The binder covered a surface on the CheB-type methylesterase domain of protein-glutamate methylesterase/protein-glutamine glutaminase 2 from Rhodopseudomonas palustris. There, loops bearing small polar and aromatic side chains met helices with hydrophobic and charged residues.

Target sequence: PAPGLVLIGTSTGGPAALNILLPQLPADFPWPVLIAQHLPATFTGAFAKRLDRECALNVVEVDVPRQLEPGTVYIGRGDADVIVAPRPSGLIALSVPARRDYPWHPSVERMVDSALEHYDGKRLLGVLMTGMGDDGATAMTRLQALGGRTIAEAESTAVVWGMPGELVRQGGATLVLPVEEIAAAVIEWGNAD

The starting design was a 63-residue minibinder that faced this surface mainly with its second and third helices: MTVKELLEWLEKAEDKAFAILEVLQQIYSMFIKGVGVSKEEYEELKRRLAEALEENEEEERRR

Here is the predicted structure of the unmutated complex.
Amino acid sequence: PAPGLVLIGTSTGGPAALNILLPQLPADFPWPVLIAQHLPATFTGAFAKRLDRECALNVVEVDVPRQLEPGTVYIGRGDADVIVAPRPSGLIALSVPARRDYPWHPSVERMVDSALEHYDGKRLLGVLMTGMGDDGATAMTRLQALGGRTIAEAESTAVVWGMPGELVRQGGATLVLPVEEIAAAVIEWGNAD
Amino acid sequence: MTVKELLEWLEKAEDKAFAILEVLQQIYSMFIKGVGVSKEEYEELKRRLAEALEENEEEERRR
């Protein structure tokens, strides 16, 4: 079957949390990974390059349209929103102008909603980790309701248990895990058929 | 944390690259929420942190 997609949202505490999670993913992990980390545009390229040094997977910023393929982690560009879009070649990640009605960019909510437009929900894994506010919680809850699986980072490890806490409050978390345990669950679910 | 406290924390950090990114993220969040940093201060801090990150990357490449 075609690969699914892992969707990760983070904010405050996110860079360190991602540097714990992403290096644990093996080079042969079967699904692309798409990430919305709240940061301004001047930093998302450097952030991707730094993670790339630490990971078996390739890590790139979505500074141009990028085909979603296994082996690569895609970091949404700051001051913009990252979306999943269809092309004749397949599904791509694309950075688009930030929508004013979302306060945080890249918006986790918008990213996840766009993925739901183009993937069967059962082919999606959502991860919502440390961050202020609630960005992504509603869309991730919808993802879970449509047959996908979700992980909220546990309060015990979150720098700010806002975004993952809200996912839990909405009843949208399939698992609640400390940051050190998230990769193992992602690997298990990505390899399951 | 205040901007001053964040910059003091950064000075002590062992992993400078991720510490710079984390401080930047917190300052970004303060700016978006409209607390603890003015627009002018935010823009200057972004510039300073971007320079610091670039300098750190150059230093690490020379290893």

All structures and effects described here came from computational assessment of the interface, with no experimental measurement. Each step was compared with the current lead, initially the starting design, and every mutation was in the binder.

Step 1 changed aspartate 15 to glutamine, phenylalanine 18 to threonine and alanine 50 to phenylalanine, and predicted affinity was probably lower. The binder's loop residue 15 lost its salt bridge to target Arg50. On helix 2, Phe18 had lain against target Pro15, Asn19, Phe47, Arg50 and Leu51, whereas the small threonine reached only Ala16. Position 50 still touched target Phe43. Either loss could have mattered.

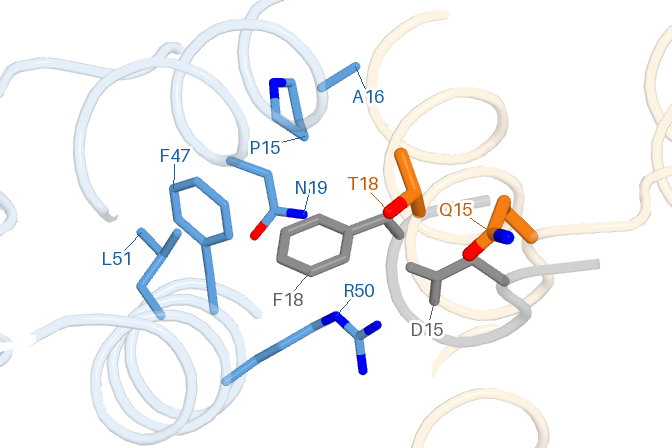
Phenylalanine 18 to threonine and aspartate 15 to glutamine, with old side chains in gray, new ones in orange, and target residues including Pro15, Phe47 and Arg50 in blue. Dashes in these pictures mark polar contacts in a single prediction; the description keeps to bonds found in a majority of the models.

Step 2, alanine 50 to phenylalanine alone, left predicted affinity about the same. The ring on helix 3 reached target Thr42 as well as Phe43, while binder Leu21 lost contact with Phe43. This tolerance suggested that any loss in step 1 involved the other mutations.

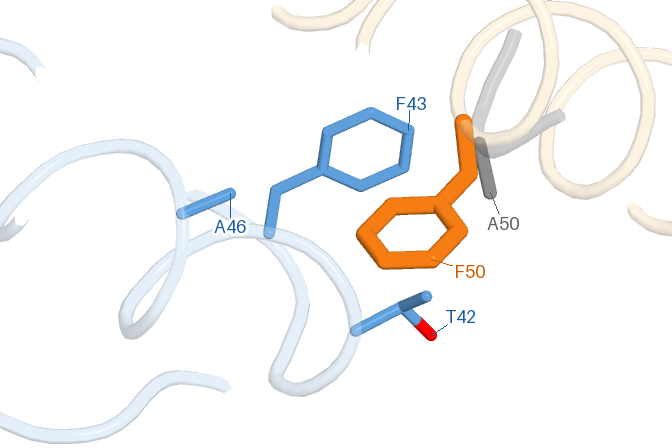
Alanine 50 to phenylalanine, beside target Thr42, Phe43 and Ala46.

Step 3 combined phenylalanine 18 to histidine, tyrosine 28 to methionine and isoleucine 32 to tyrosine, for a large predicted loss. Binder His18 only grazed target Ala16 and Arg50. Binder Tyr28 had nestled among target His38, Leu39, Pro40 and Trp104 and hydrogen-bonded to the His105 backbone, but methionine retained only Pro40. Position 32 stayed against target Trp104. Reduced packing at 18 and 28 was a plausible cause, though their shares could not be separated.

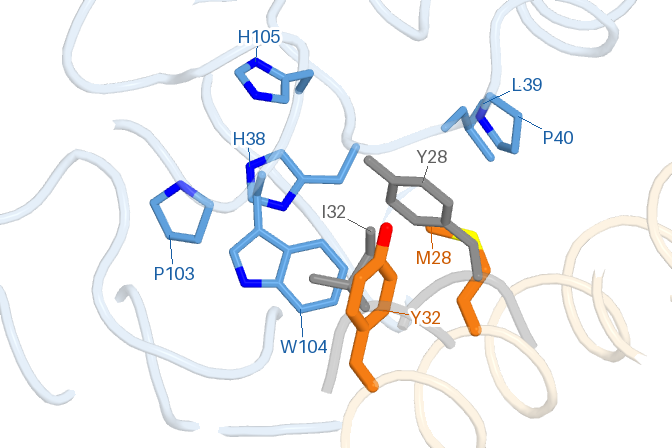
Tyrosine 28 to methionine and isoleucine 32 to tyrosine, near target His38, Pro40, Trp104 and His105.

With glutamate 22 to aspartate, step 4 was predicted to bind far more weakly. The shorter side chain on helix 2 kept its hydrogen bond to the target's Gly13 backbone but stopped packing against Gly13 and Pro15. Binder Gln25 also lost its hydrogen bonds to target Thr12. Holding the same bond with less reach may have strained the surrounding fit.

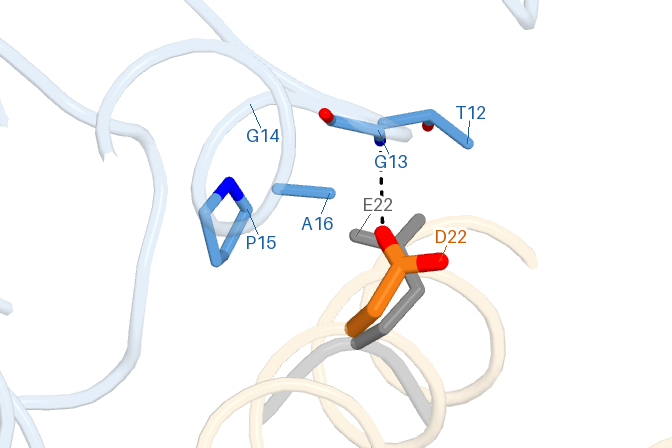
Glutamate 22 to aspartate, facing target Thr12, Gly13 and Pro15.

Step 5, glutamate 22 to alanine, lowered predicted affinity. Alanine made no lasting contact with the target, and binder Gln26 lost target Thr12. Both replacements pointed to the value of glutamate's length, and the milder loss here suggested that a misplaced carboxylate could cost more than an absent one.

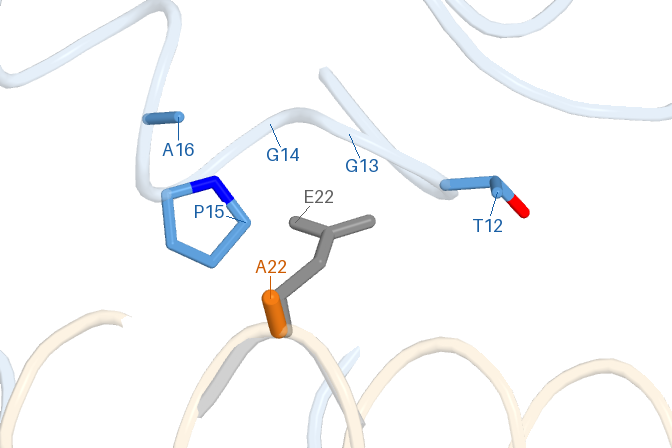
Glutamate 22 to alanine, with target Gly13, Pro15 and Ala16.

In step 6, lysine 46 to leucine brought a predicted loss. Either side chain on helix 3 rested on target Pro40 and Phe43, so the local contacts did not explain it. Farther away, binder Glu22 lost its hydrogen bond to target Gly13, and binder Glu60 its salt bridge to target Arg50.

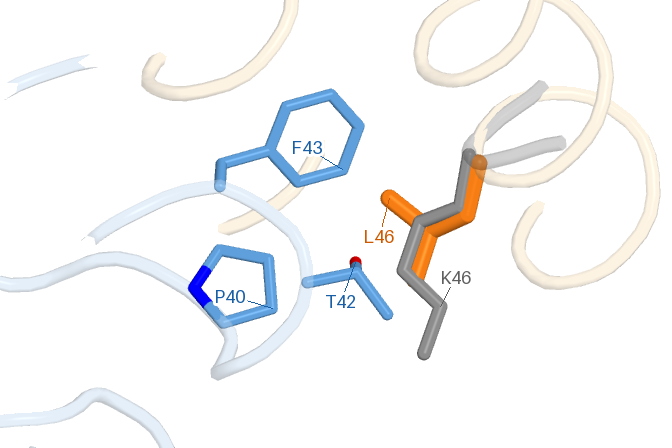
Lysine 46 to leucine, next to target Pro40, Thr42 and Phe43.

Step 7 changed glutamate 60 to tyrosine, with predicted affinity essentially unchanged. Salt bridges from helix 3 to target Arg50 and Arg53 gave way to tyrosine packing against Arg53. New hydrogen bonds from binder Asn56 to target Arg50 may have compensated.

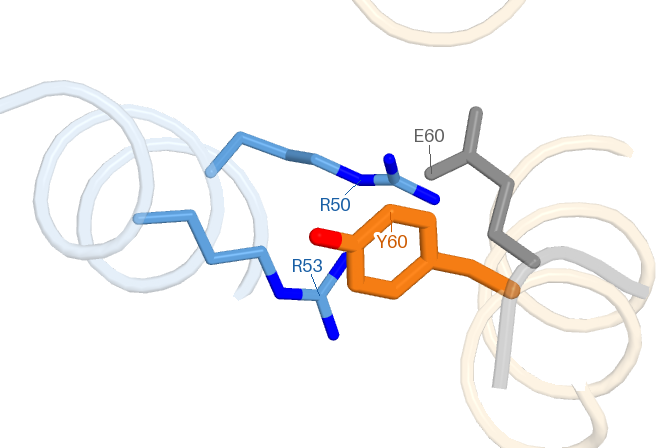
Glutamate 60 to tyrosine, opposite target Arg50 and Arg53.

Step 8 joined serine 29 to tyrosine, isoleucine 32 to asparagine and alanine 50 to isoleucine, and predicted affinity was far lower. On helix 2, position 29 traded a hydrogen bond to target Thr12 for bonds to Ser11 and His38, and lost Met132. Binder Asn32 still touched target Trp104, and binder Ile50 target Phe43. A polar amide may have suited the tryptophan ring less than isoleucine did, but that mutation was never tested alone.

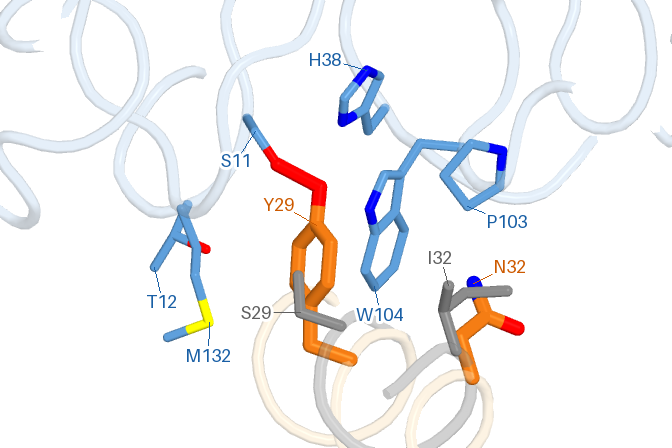
Serine 29 to tyrosine and isoleucine 32 to asparagine, among target Ser11, His38, Trp104 and Met132.

After leucine 53 to phenylalanine in step 9, the design was predicted to bind more weakly. This helix 3 position left target Phe43 for Ala46 and Arg50, while binder Phe18 lost target Leu51 and binder Glu22 lost target Gly13. The larger ring may have disturbed the seating of helix 2.

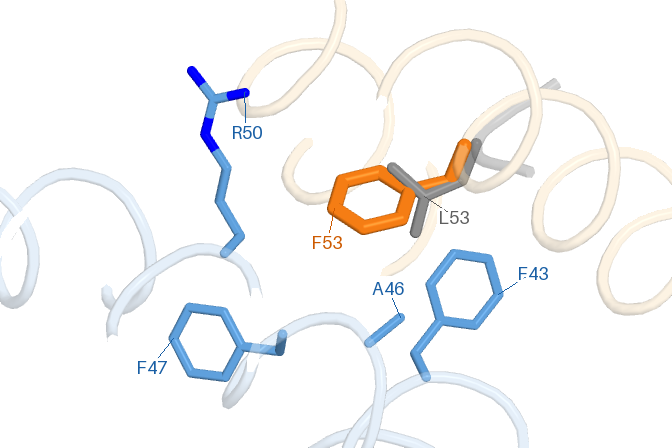
Leucine 53 to phenylalanine, alongside target Phe43, Ala46 and Arg50.

Step 10, lysine 33 to valine, made no appreciable difference to predicted affinity. Both residues on helix 2 leaned on target Trp104, suggesting that this contact did not need a positive charge.

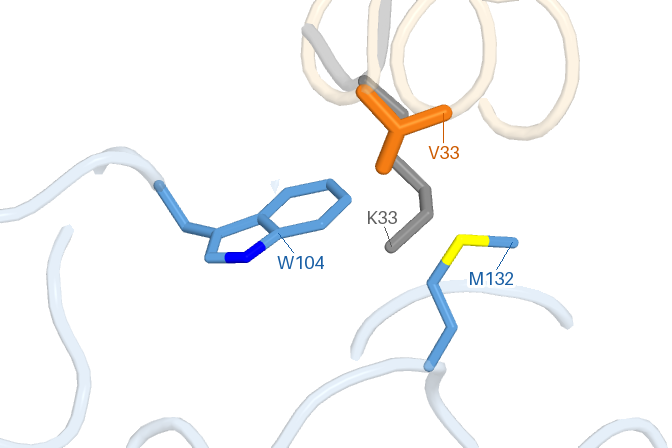
Lysine 33 to valine, near target Trp104 and Met132.

Step 11 combined glutamine 25 to serine, serine 29 to tyrosine and lysine 33 to alanine, giving a slight predicted loss. On helix 2, Gln25 had hydrogen-bonded to target Ser11, Thr12 and the His38 backbone; serine instead bonded to the Gly13 backbone and touched Pro15. Binder Tyr29 kept target Trp104 and Met132 but not the Thr12 bond, and binder Ala33 scarcely reached the tryptophan. The small cost suggested that the glutamine's network was replaceable and that Tyr29 need not be very damaging.

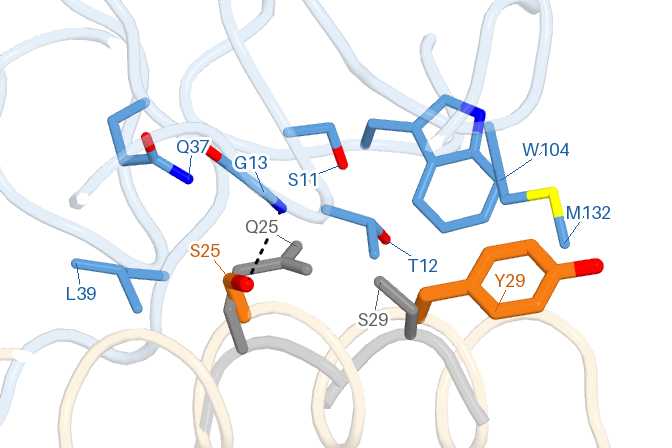
Glutamine 25 to serine and serine 29 to tyrosine, with target Ser11, Thr12, Gly13 and Trp104.

Step 12, glutamine 25 to proline, gave a predicted gain and replaced the starting design as the current lead. Proline gave up the hydrogen bonds and sat against target Ser11, Pro15 and Leu39, while binder Leu21 exchanged target Pro15 for Arg50. Proline usually strains a helix, but a compact nonpolar residue may have avoided the cost of stripping water from an amide.

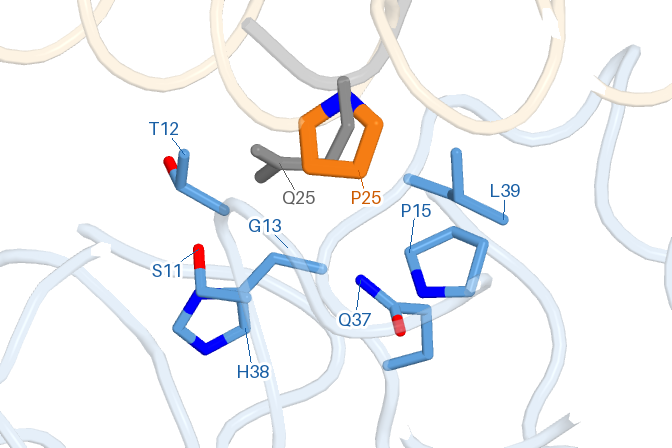
Glutamine 25 to proline, beside target Ser11, Pro15 and Leu39.

In step 13, tyrosine 28 to histidine made predicted affinity far lower. In the current lead, Tyr28 had contacted target His38 and Trp104 and bonded to the His105 backbone. The variant could not be placed reliably on the target, so its contacts were unknown. The shorter histidine may have been unable to supply both the packing and the bond.

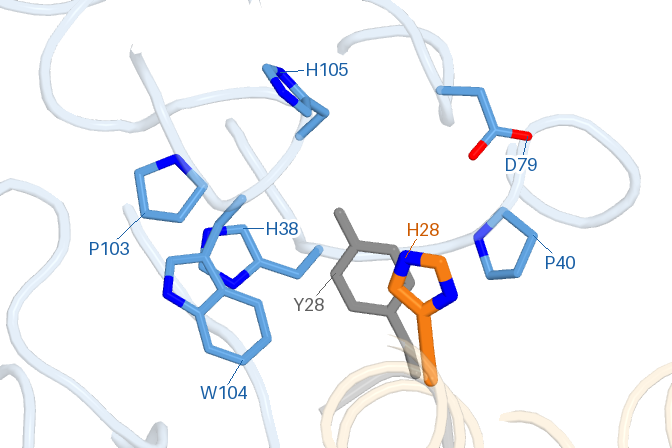
Tyrosine 28 to histidine, with target His38, Trp104 and His105.

Step 14 combined phenylalanine 18 to tyrosine, leucine 24 to methionine and proline 25 to glutamine; it was predicted to bind more tightly and became the current lead. Binder Tyr18 kept target Pro15 and Asn19, exchanged Ala16 for Arg50, and added a hydrogen bond to Asn19. On helix 2, Met24 met target Pro40 and Phe43, where leucine had met Leu39 and Phe43. Binder Gln25 recovered its earlier hydrogen bonds. Because glutamine had previously ranked below proline, the gain probably came from Tyr18, Met24 or both.

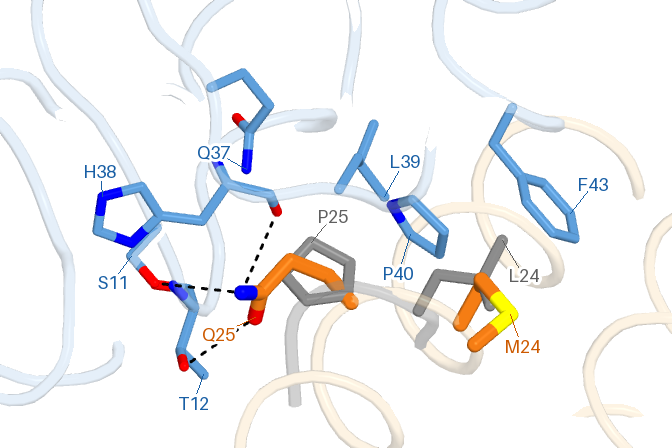
Proline 25 to glutamine and leucine 24 to methionine, facing target Ser11, Thr12, Pro40 and Phe43.

With glutamine 25 to alanine in step 15, predicted affinity was slightly higher, and the mutation was kept. Alanine replaced the polar network with a contact to target Pro15. Binder Met24 gained target Leu39, and binder Ser29 gained a hydrogen bond to target Ser11. The small side chain apparently let its neighbours take over some of glutamine's partners.

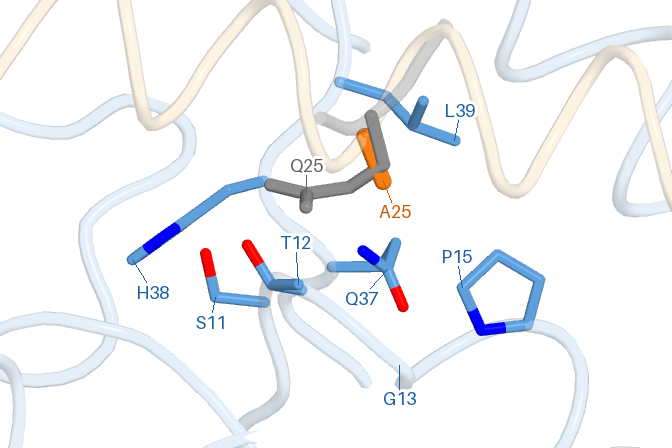
Glutamine 25 to alanine, near target Ser11, Thr12, Pro15 and Leu39.

The best design came from step 15 and was predicted to bind far more tightly than the start. It carried phenylalanine 18 to tyrosine, leucine 24 to methionine and glutamine 25 to alanine.

Final sequence: MTVKELLEWLEKAEDKAYAILEVMAQIYSMFIKGVGVSKEEYEELKRRLAEALEENEEEERRR

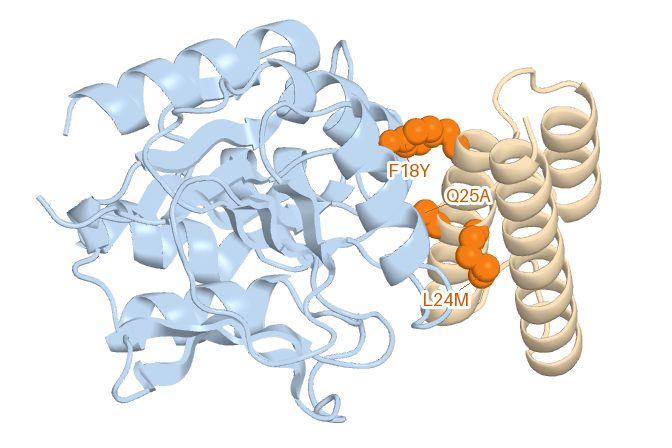
The whole final complex, with the target in pale blue, the binder in pale orange and side chains that differ from the start as orange spheres.

The predictions favored an interface carried by binder helix 2. Position 18 suited a large aromatic against target Pro15, Asn19 and Arg50, position 22 a glutamate long enough to reach target Gly13 and Pro15, and position 28 a tyrosine spanning target His38, Trp104 and the His105 backbone. Compact, nonpolar alanine or proline was preferred at 25. The best design also placed hydrophobic side chains at 21 and 24 against target Phe43 and at 32 against target Trp104, with serine at 29 bonding to target Ser11 and Thr12, although their individual contributions were not isolated. Binder positions 33, 50 and 60 tolerated the single replacements tried. The predictions argued against shortening Glu22, replacing Tyr28, or introducing leucine at 46 or phenylalanine at 53, and less certainly against smaller polar residues at 18.